# Mutational analysis of a nanobody against aspartate 1-decarboxylase

The starting design is a 121-residue nanobody modelled against aspartate 1-decarboxylase from Gammaproteobacteria, where it sits across a helix and a strand.

Target sequence: MKRIFLSAKLHKVTTTAVELNYEGSCEIDGVLLDAAGIGAFEQIQIYNINNGNRFTTYTILGKDNSGIISVNGAAARKVNVGDVLIIAAYALYSEEELEGYAPRLCYVNNKNILTKISTGSKKSSLY

Starting nanobody: QVQLVESGGGLVQPGGSLRLSCAASGFTFSDYYMTWVRQAPGKGPEWIATIFERGSKQYADSTKGRFTISRDNAKNTLYLQMTSLKPEDTALYYCARTFFGYDGPVEFDYRGPGTQVTVSS

A model of the two together, with the target as the first chain:
Amino acid sequence: MKRIFLSAKLHKVTTTAVELNYEGSCEIDGVLLDAAGIGAFEQIQIYNINNGNRFTTYTILGKDNSGIISVNGAAARKVNVGDVLIIAAYALYSEEELEGYAPRLCYVNNKNILTKISTGSKKSSLY
Amino acid sequence: QVQLVESGGGLVQPGGSLRLSCAASGFTFSDYYMTWVRQAPGKGPEWIATIFERGSKQYADSTKGRFTISRDNAKNTLYLQMTSLKPEDTALYYCARTFFGYDGPVEFDYRGPGTQVTVSS
């Protein structure tokens, strides 16, 4: 049996652009994608802390170390520049894969520069 | 079992260069991000650089522009090319698996024993 588990999270990233007239996607700094283990075109869930909106989209590779978080397409109506987002990825895991389960919980500063990666060994302090 | 073994350290004059290597075994090297850390006598560990699985990199400000992290997945080896070395770069340098963070406790699952770099005239 396979179960859906959190594979990665970009915690409290700041939206740097919204582009209504671009194809639907979320352009993310490539260092953040690598740190999270999220590939280009991978499905993500976005949770907007500022307004409570939640939506699904896919990633596109942004310039490394740019801090870019650009919400493109129709989802741009759910986000304003400056909004703080949680970006989550999920994957299907077998029971064998879950024995070594270690999601990548990525944290950033106010410029979207990676500051920490946690493997989720203790998550009670984060709500 | 996971093993990380560093080499390439030594005594070098200020302004000199060294290339450190970290030989990895006991795991699928290409599946893990890798990090260099240094520790000077009497000081806490200092994160130097991380290279992610796809090759993107992040450097500490203290060594940015002077140090280059790289990896060769075919050889299961992590590298640190150091240039323009200064006396304050004197430290034990070690590689670590699955560690990133310069604003908190040093948490990693495996590290090597380290290689000494001494920068002195």

Numbering is sequential along each chain. Y33 of CDR1 rests against target R104 and I117. In CDR2, F52 lies against target D34, A35, L114 and I117, while E53 and R54 form salt bridges with target R104 and D34, respectively. Binder S56 hydrogen-bonds to target D34, and binder Q58 to the target L114 backbone. F100 of CDR3 covers target L114 to I117. All structures and binding effects are computed and have not been tested experimentally.

## 1. E53V/K57T/F100L/Y102T

The first round replaces the salt-bridging E53 and strand-covering F100, along with K57 and Y102, which only graze the target. The variant shows roughly unchanged predicted binding, and the parent sequence, the best design so far, is retained.

L100 and T102 make no lasting contact, but the V53 and T57 backbones hydrogen-bond to target D34 and N65, respectively. New bonds may offset the lost packing and salt bridges.

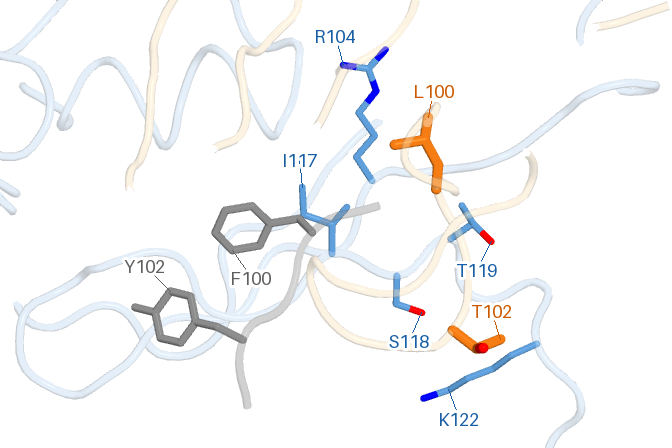
F100L/Y102T near target R104, I117 and T119, with the old binder overlaid on the new pose; old side chains are gray, new ones orange and target residues blue. Throughout, dashed lines are the polar contacts of just the one model drawn; a bond that most other predictions lack is treated as absent in the text.

## 2. F100R/G101R

Arginines replace F100 and its neighbour G101, which brushes target T115. If these mutations are made, binding is predicted to be poorer.

Both arginines merely skim the target. Losing the aromatic packing probably matters, and positive charge may be unwelcome beside target K116.

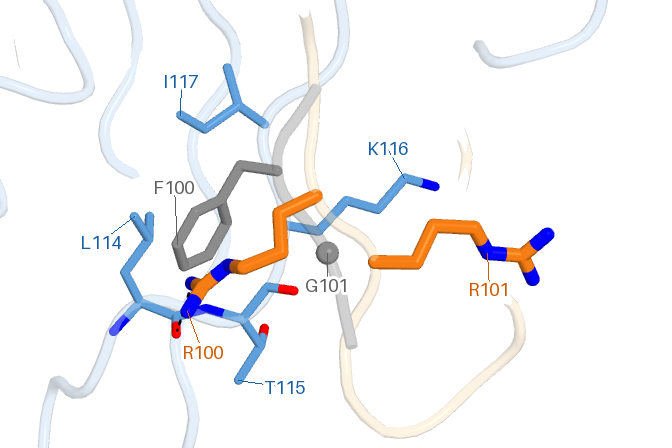
F100R/G101R beside target L114 to I117.

## 3. Y33F/E53Q/F100A/E107W

This round alters Y33 and E53, both partners of target R104, together with F100 on the strand and the unengaged E107. Predicted binding is about level with the parent sequence, which stays.

F33 keeps the tyrosine's contacts, A100 has little reach, and W107 finds no partner. Hydrogen bonds from Q53 to target R104, and from the CDR2 backbone to target D34, may compensate for the missing ring.

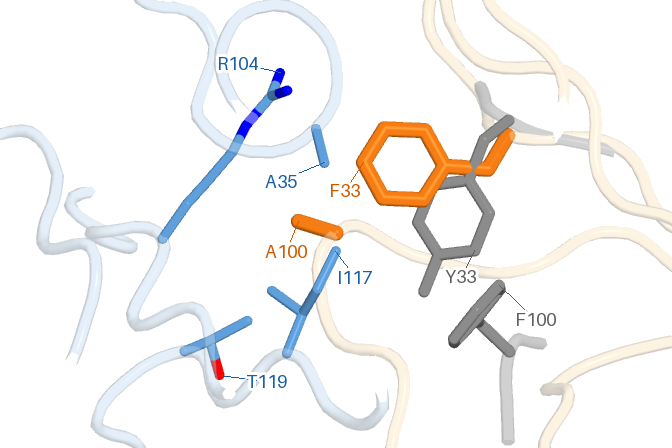
F100A/Y33F near target A35, R104 and I117, with the old binder overlaid on the new pose.

## 4. Y33T/Y102F

Y33 lies against target R104 and I117, whereas Y102 only brushes target I113 to T115. The computed verdict on replacing both is a loss.

The nanobody shifts. T33 hydrogen-bonds to target R104 and F102 covers target L114 to I117, but F100 loses part of that surface and Q58 loses its hydrogen bond. The two phenylalanines may compete for one patch.

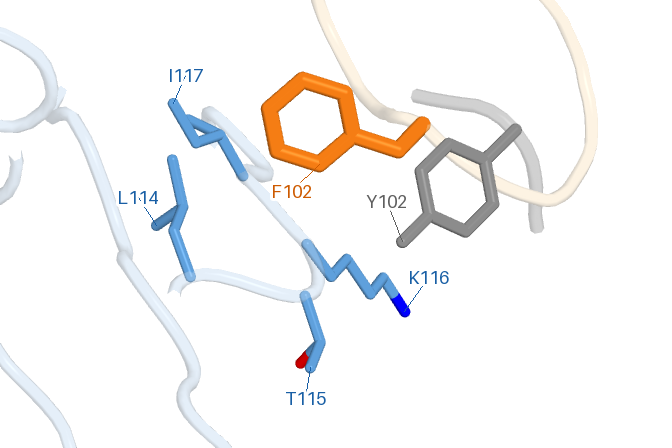
Y102F beside target L114 to I117, with the old binder overlaid on the new pose.

## 5. F52V/R54Y

F52 spans the target's helix and strand, and R54 pairs with target D34. Mutating both amounts to a large downgrade in predicted binding.

The variant cannot be placed reliably, so its contacts are unknown. Shrinking a central hydrophobic residue while removing a charge plausibly undermines CDR2, though the effects cannot be separated.

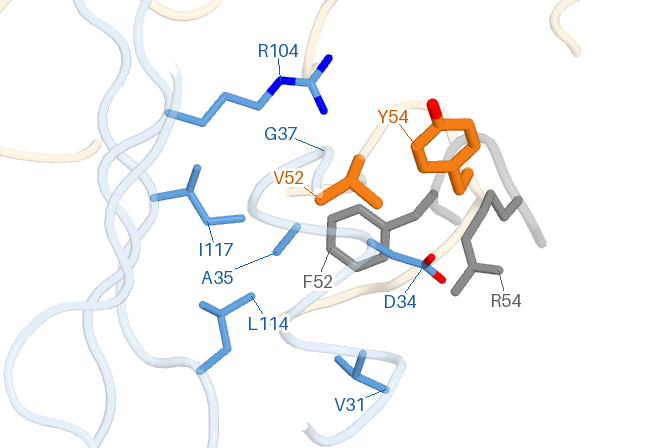
F52V/R54Y with target D34, A35, L114 and I117.

## 6. Y33F/F100A

Two mutations from round 3 return, at aromatic residues that both contact target I117. This variant shows poorer predicted binding.

In a shifted pose, F33 meets target A35 and I117, A100 only grazes target T119, and E53 approaches the like-charged target D34. The comparison suggests that E53Q/E107W cushions this pair in round 3, perhaps by avoiding that repulsion.

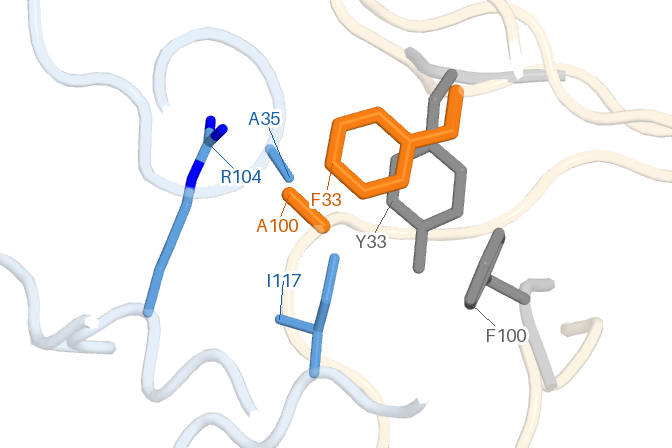
F100A/Y33F near target A35, R104 and I117, with the old binder overlaid on the new pose.

## 7. Y102T/D103E

Y102 sits loosely by target I113 to T115, and D103 has no stable partner. With these mutations, binding is expected to be better, and the variant becomes the parent sequence.

T102 forms a main-chain hydrogen bond with target T115, which E103 only brushes, and framework P45 reaches target Y127. Threonine favors extended conformations and may help CDR3 pair with the strand. However, Y102T makes no such bond in round 1, so context appears to matter.

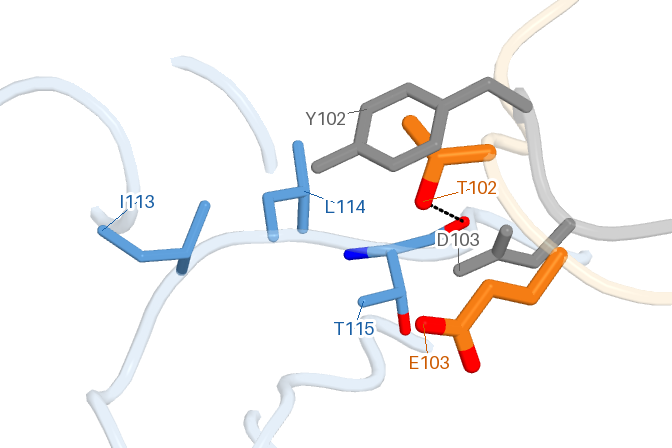
Y102T/D103E beside target I113, L114 and T115.

## 8. E53V/F100L

In the new parent sequence, E53 bridges to target R104 but lies near target D34, while F100 both covers the strand and shares a main-chain hydrogen bond with target I117. With E53V/F100L, predicted binding is down.

The pose moves, and L100 slides to target R104, I117 and T119. The V53 backbone bonds to target D34, but both CDR2 salt bridges disappear. Losing these and the strand pairing probably outweighs any relief of repulsion.

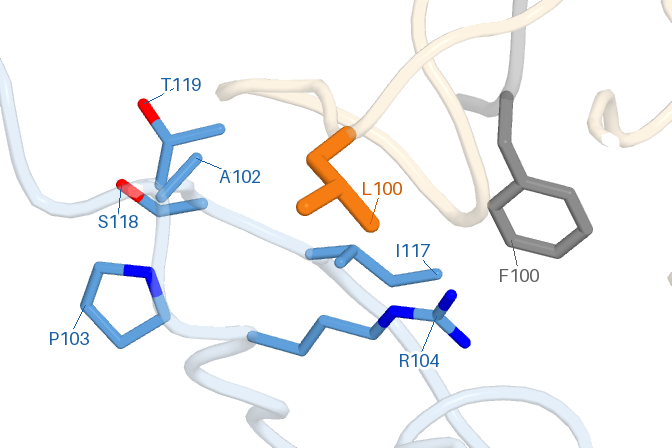
F100L near target R104, I117 and T119, with the old binder overlaid on the new pose.

## 9. F100L/V106L

The same mutation of the strand-covering F100 now accompanies one at V106, which rests against target Y127. The computed verdict is a large loss.

The nanobody shifts, leaving L100 in faint contact with target T119 and L106 without a partner. F52 also loses target I117. CDR3 appears to have slipped off the strand.

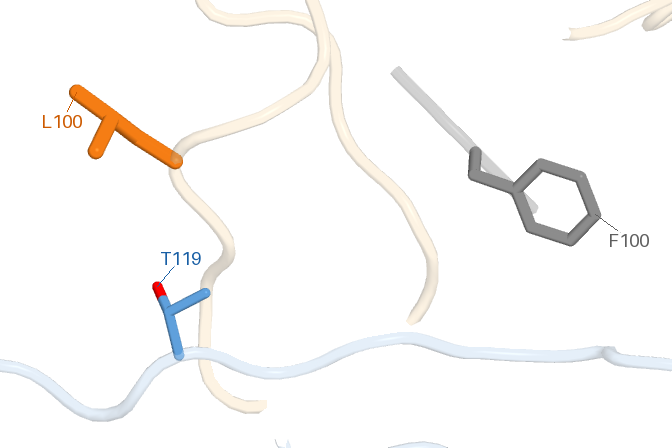
F100L near target T119, with the old binder overlaid on the new pose.

## 10. Y33F/K57R/E103Q/E107D

Y33 contacts target R104 and I117, whereas K57, E103 and E107 touch the target only lightly. Together, the mutations are a predicted downgrade.

In the altered pose, F33 trades target R104 for A35, the R57 backbone bonds to target N65, and Q103 and D107 are unengaged. The cost may lie elsewhere, since R54 loses its salt bridge and F100 leaves target L114 and T115.

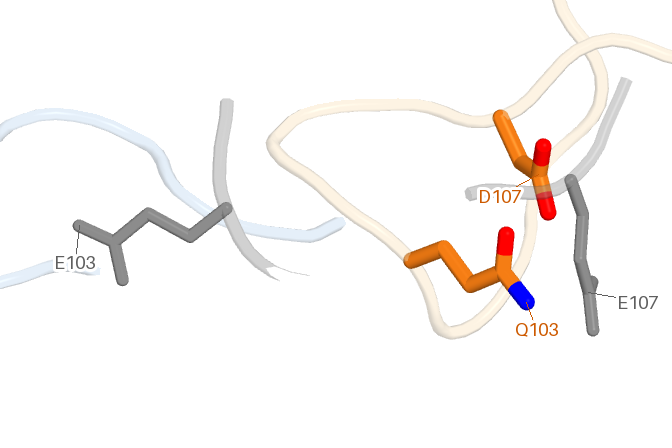
E107D/E103Q, with the old binder overlaid on the new pose and no target residue close enough to draw.

## 11. E53V/T98D/F100L/G101D

The round 8 mutations, at the salt-bridging E53 and strand-covering F100, are joined by aspartates at T98, which has no partner, and G101, which grazes target T115 and K116. The variant shows better predicted binding and becomes the parent sequence.

L100 now preserves the phenylalanine's packing and backbone bond, D101 lies against target K116, and the V53 backbone bonds to target D34. Only T98D/G101D distinguishes this design from round 8, so that pair accounts for the reversal. An acid beside the target lysine may hold CDR3 in register, although D98, still without contacts, could shape the loop.

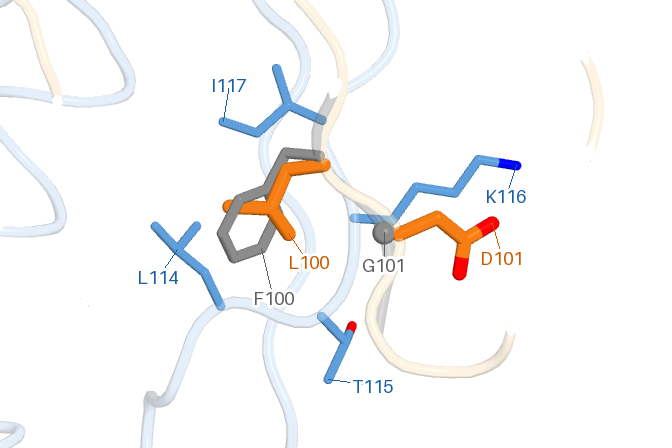
F100L/G101D beside target L114 to I117.

## 12. F52L/R54Y/K57R/L100N

F52 spans helix and strand, R54 now hydrogen-bonds to the target backbone at L33 and I38, the K57 backbone bonds to target N65, and L100 covers the strand. If all four are mutated, binding is expected to be far poorer.

No dependable pose emerges. Disturbing the hold on helix and strand at once is a plausible cause, but there are no contacts to confirm it.

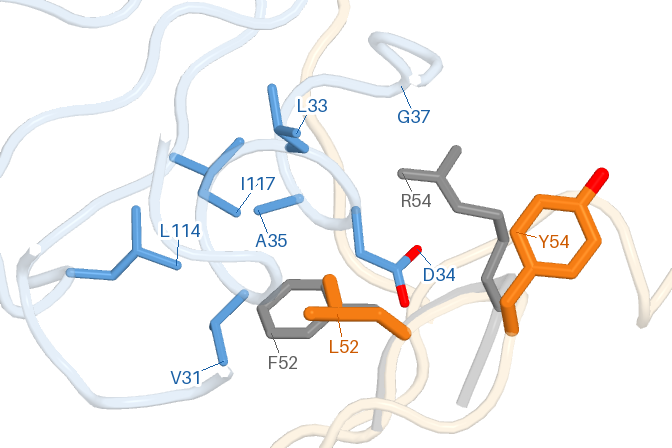
R54Y/F52L overlaid on the earlier pose, near target L33, D34, A35 and L114.

## 13. F52M/R54Y

This round changes only the central F52 and the helix-binding R54. Predicted binding is sharply down against the parent sequence.

Again, the placement is uncertain. Flexible methionine may be a poor substitute for the ring, but R54Y, shared with rounds 5 and 12, could explain all three results.

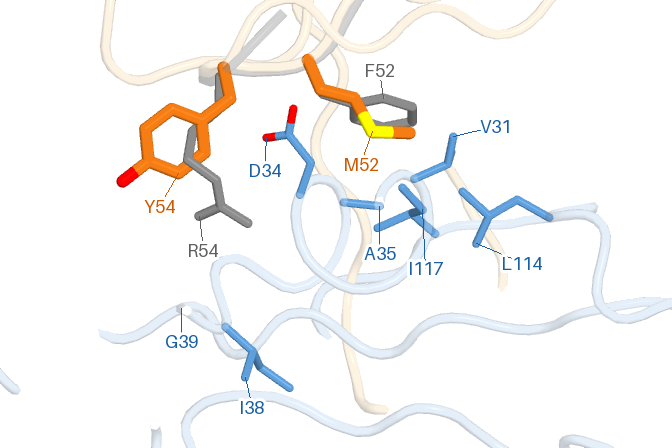
R54Y/F52M overlaid on the earlier pose, near target D34, A35, I38 and L114.

## 14. V53Y/R54V/G55N/Q58L

V53, R54 and G55 hold target D34 through their backbones, while the R54 and Q58 side chains bond to the target's main chain. The computed verdict on replacing them is a large loss.

The bonds to target D34 survive, and Y53 adds contacts with target A35 and R104. However, V54 and L58 offer only nonpolar side chains, which probably cannot make up for the lost hydrogen bonds to target L33, I38 and L114.

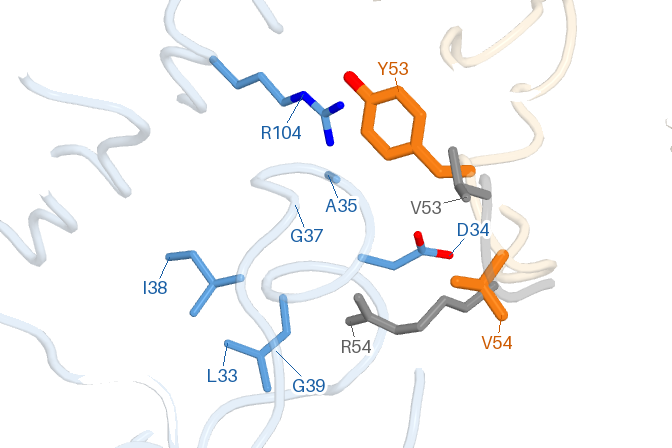
V53Y/R54V near target L33, D34, A35, I38 and R104.

## 15. Y33F/Q58L/L100M/T102D

Y33 rests on target R104 and I117, Q58 bonds to target L114, and L100 and T102 pair with the strand. This combination is a large predicted downgrade.

Most contacts persist, although L58 exchanges a hydrogen bond for packing, M100 misses target K116, and S56 loses target D64. These modest changes do not readily explain so large a drop. Q58L, shared with round 14, is one suspect.

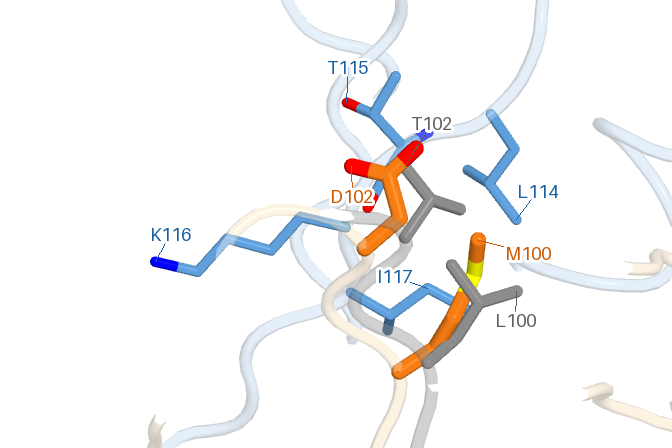
L100M/T102D beside target L114 to I117.

## The resulting design and the target's preferences

The best design comes from round 11. It carries E53V/T98D/F100L/G101D/Y102T/D103E and is predicted to bind far better than the starting nanobody, with a confidently modelled interface.

Final nanobody: QVQLVESGGGLVQPGGSLRLSCAASGFTFSDYYMTWVRQAPGKGPEWIATIFVRGSKQYADSTKGRFTISRDNAKNTLYLQMTSLKPEDTALYYCARDFLDTEGPVEFDYRGPGTQVTVSS

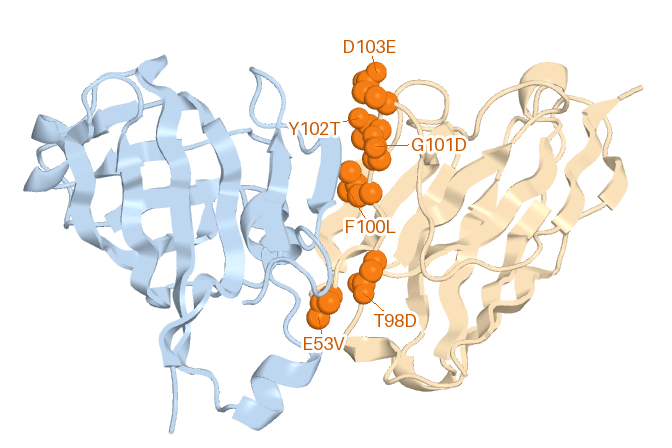
The final complex, with the target pale blue, the binder pale orange and side chains that differ from the start as orange spheres.

The predictions favor a binder that holds both helix and strand, largely through backbone hydrogen bonds. At the helix, the main chain of binder residues 53 to 56 gathers around target D34, and the long R54 side chain donates bonds to the target backbone. Aromatic F52 links the two surfaces, Y33 covers target R104 and I117, and the Q58 amide secures target L114. Neither original salt bridge survives, so neither appears essential.

Along the strand, the favored arrangement is a sizeable hydrophobic residue at binder position 100, aspartate at 101 beside target K116, and threonine at 102 paired with target T115. Leucine at 100 stays in register only in designs that also carry T98D/G101D.

The predictions argue against arginines at binder positions 100 and 101, and against replacing F52, R54 or Q58, while no variant altering Y33 improves on its parent. Because these mutations all come in combinations, each individual preference remains an inference.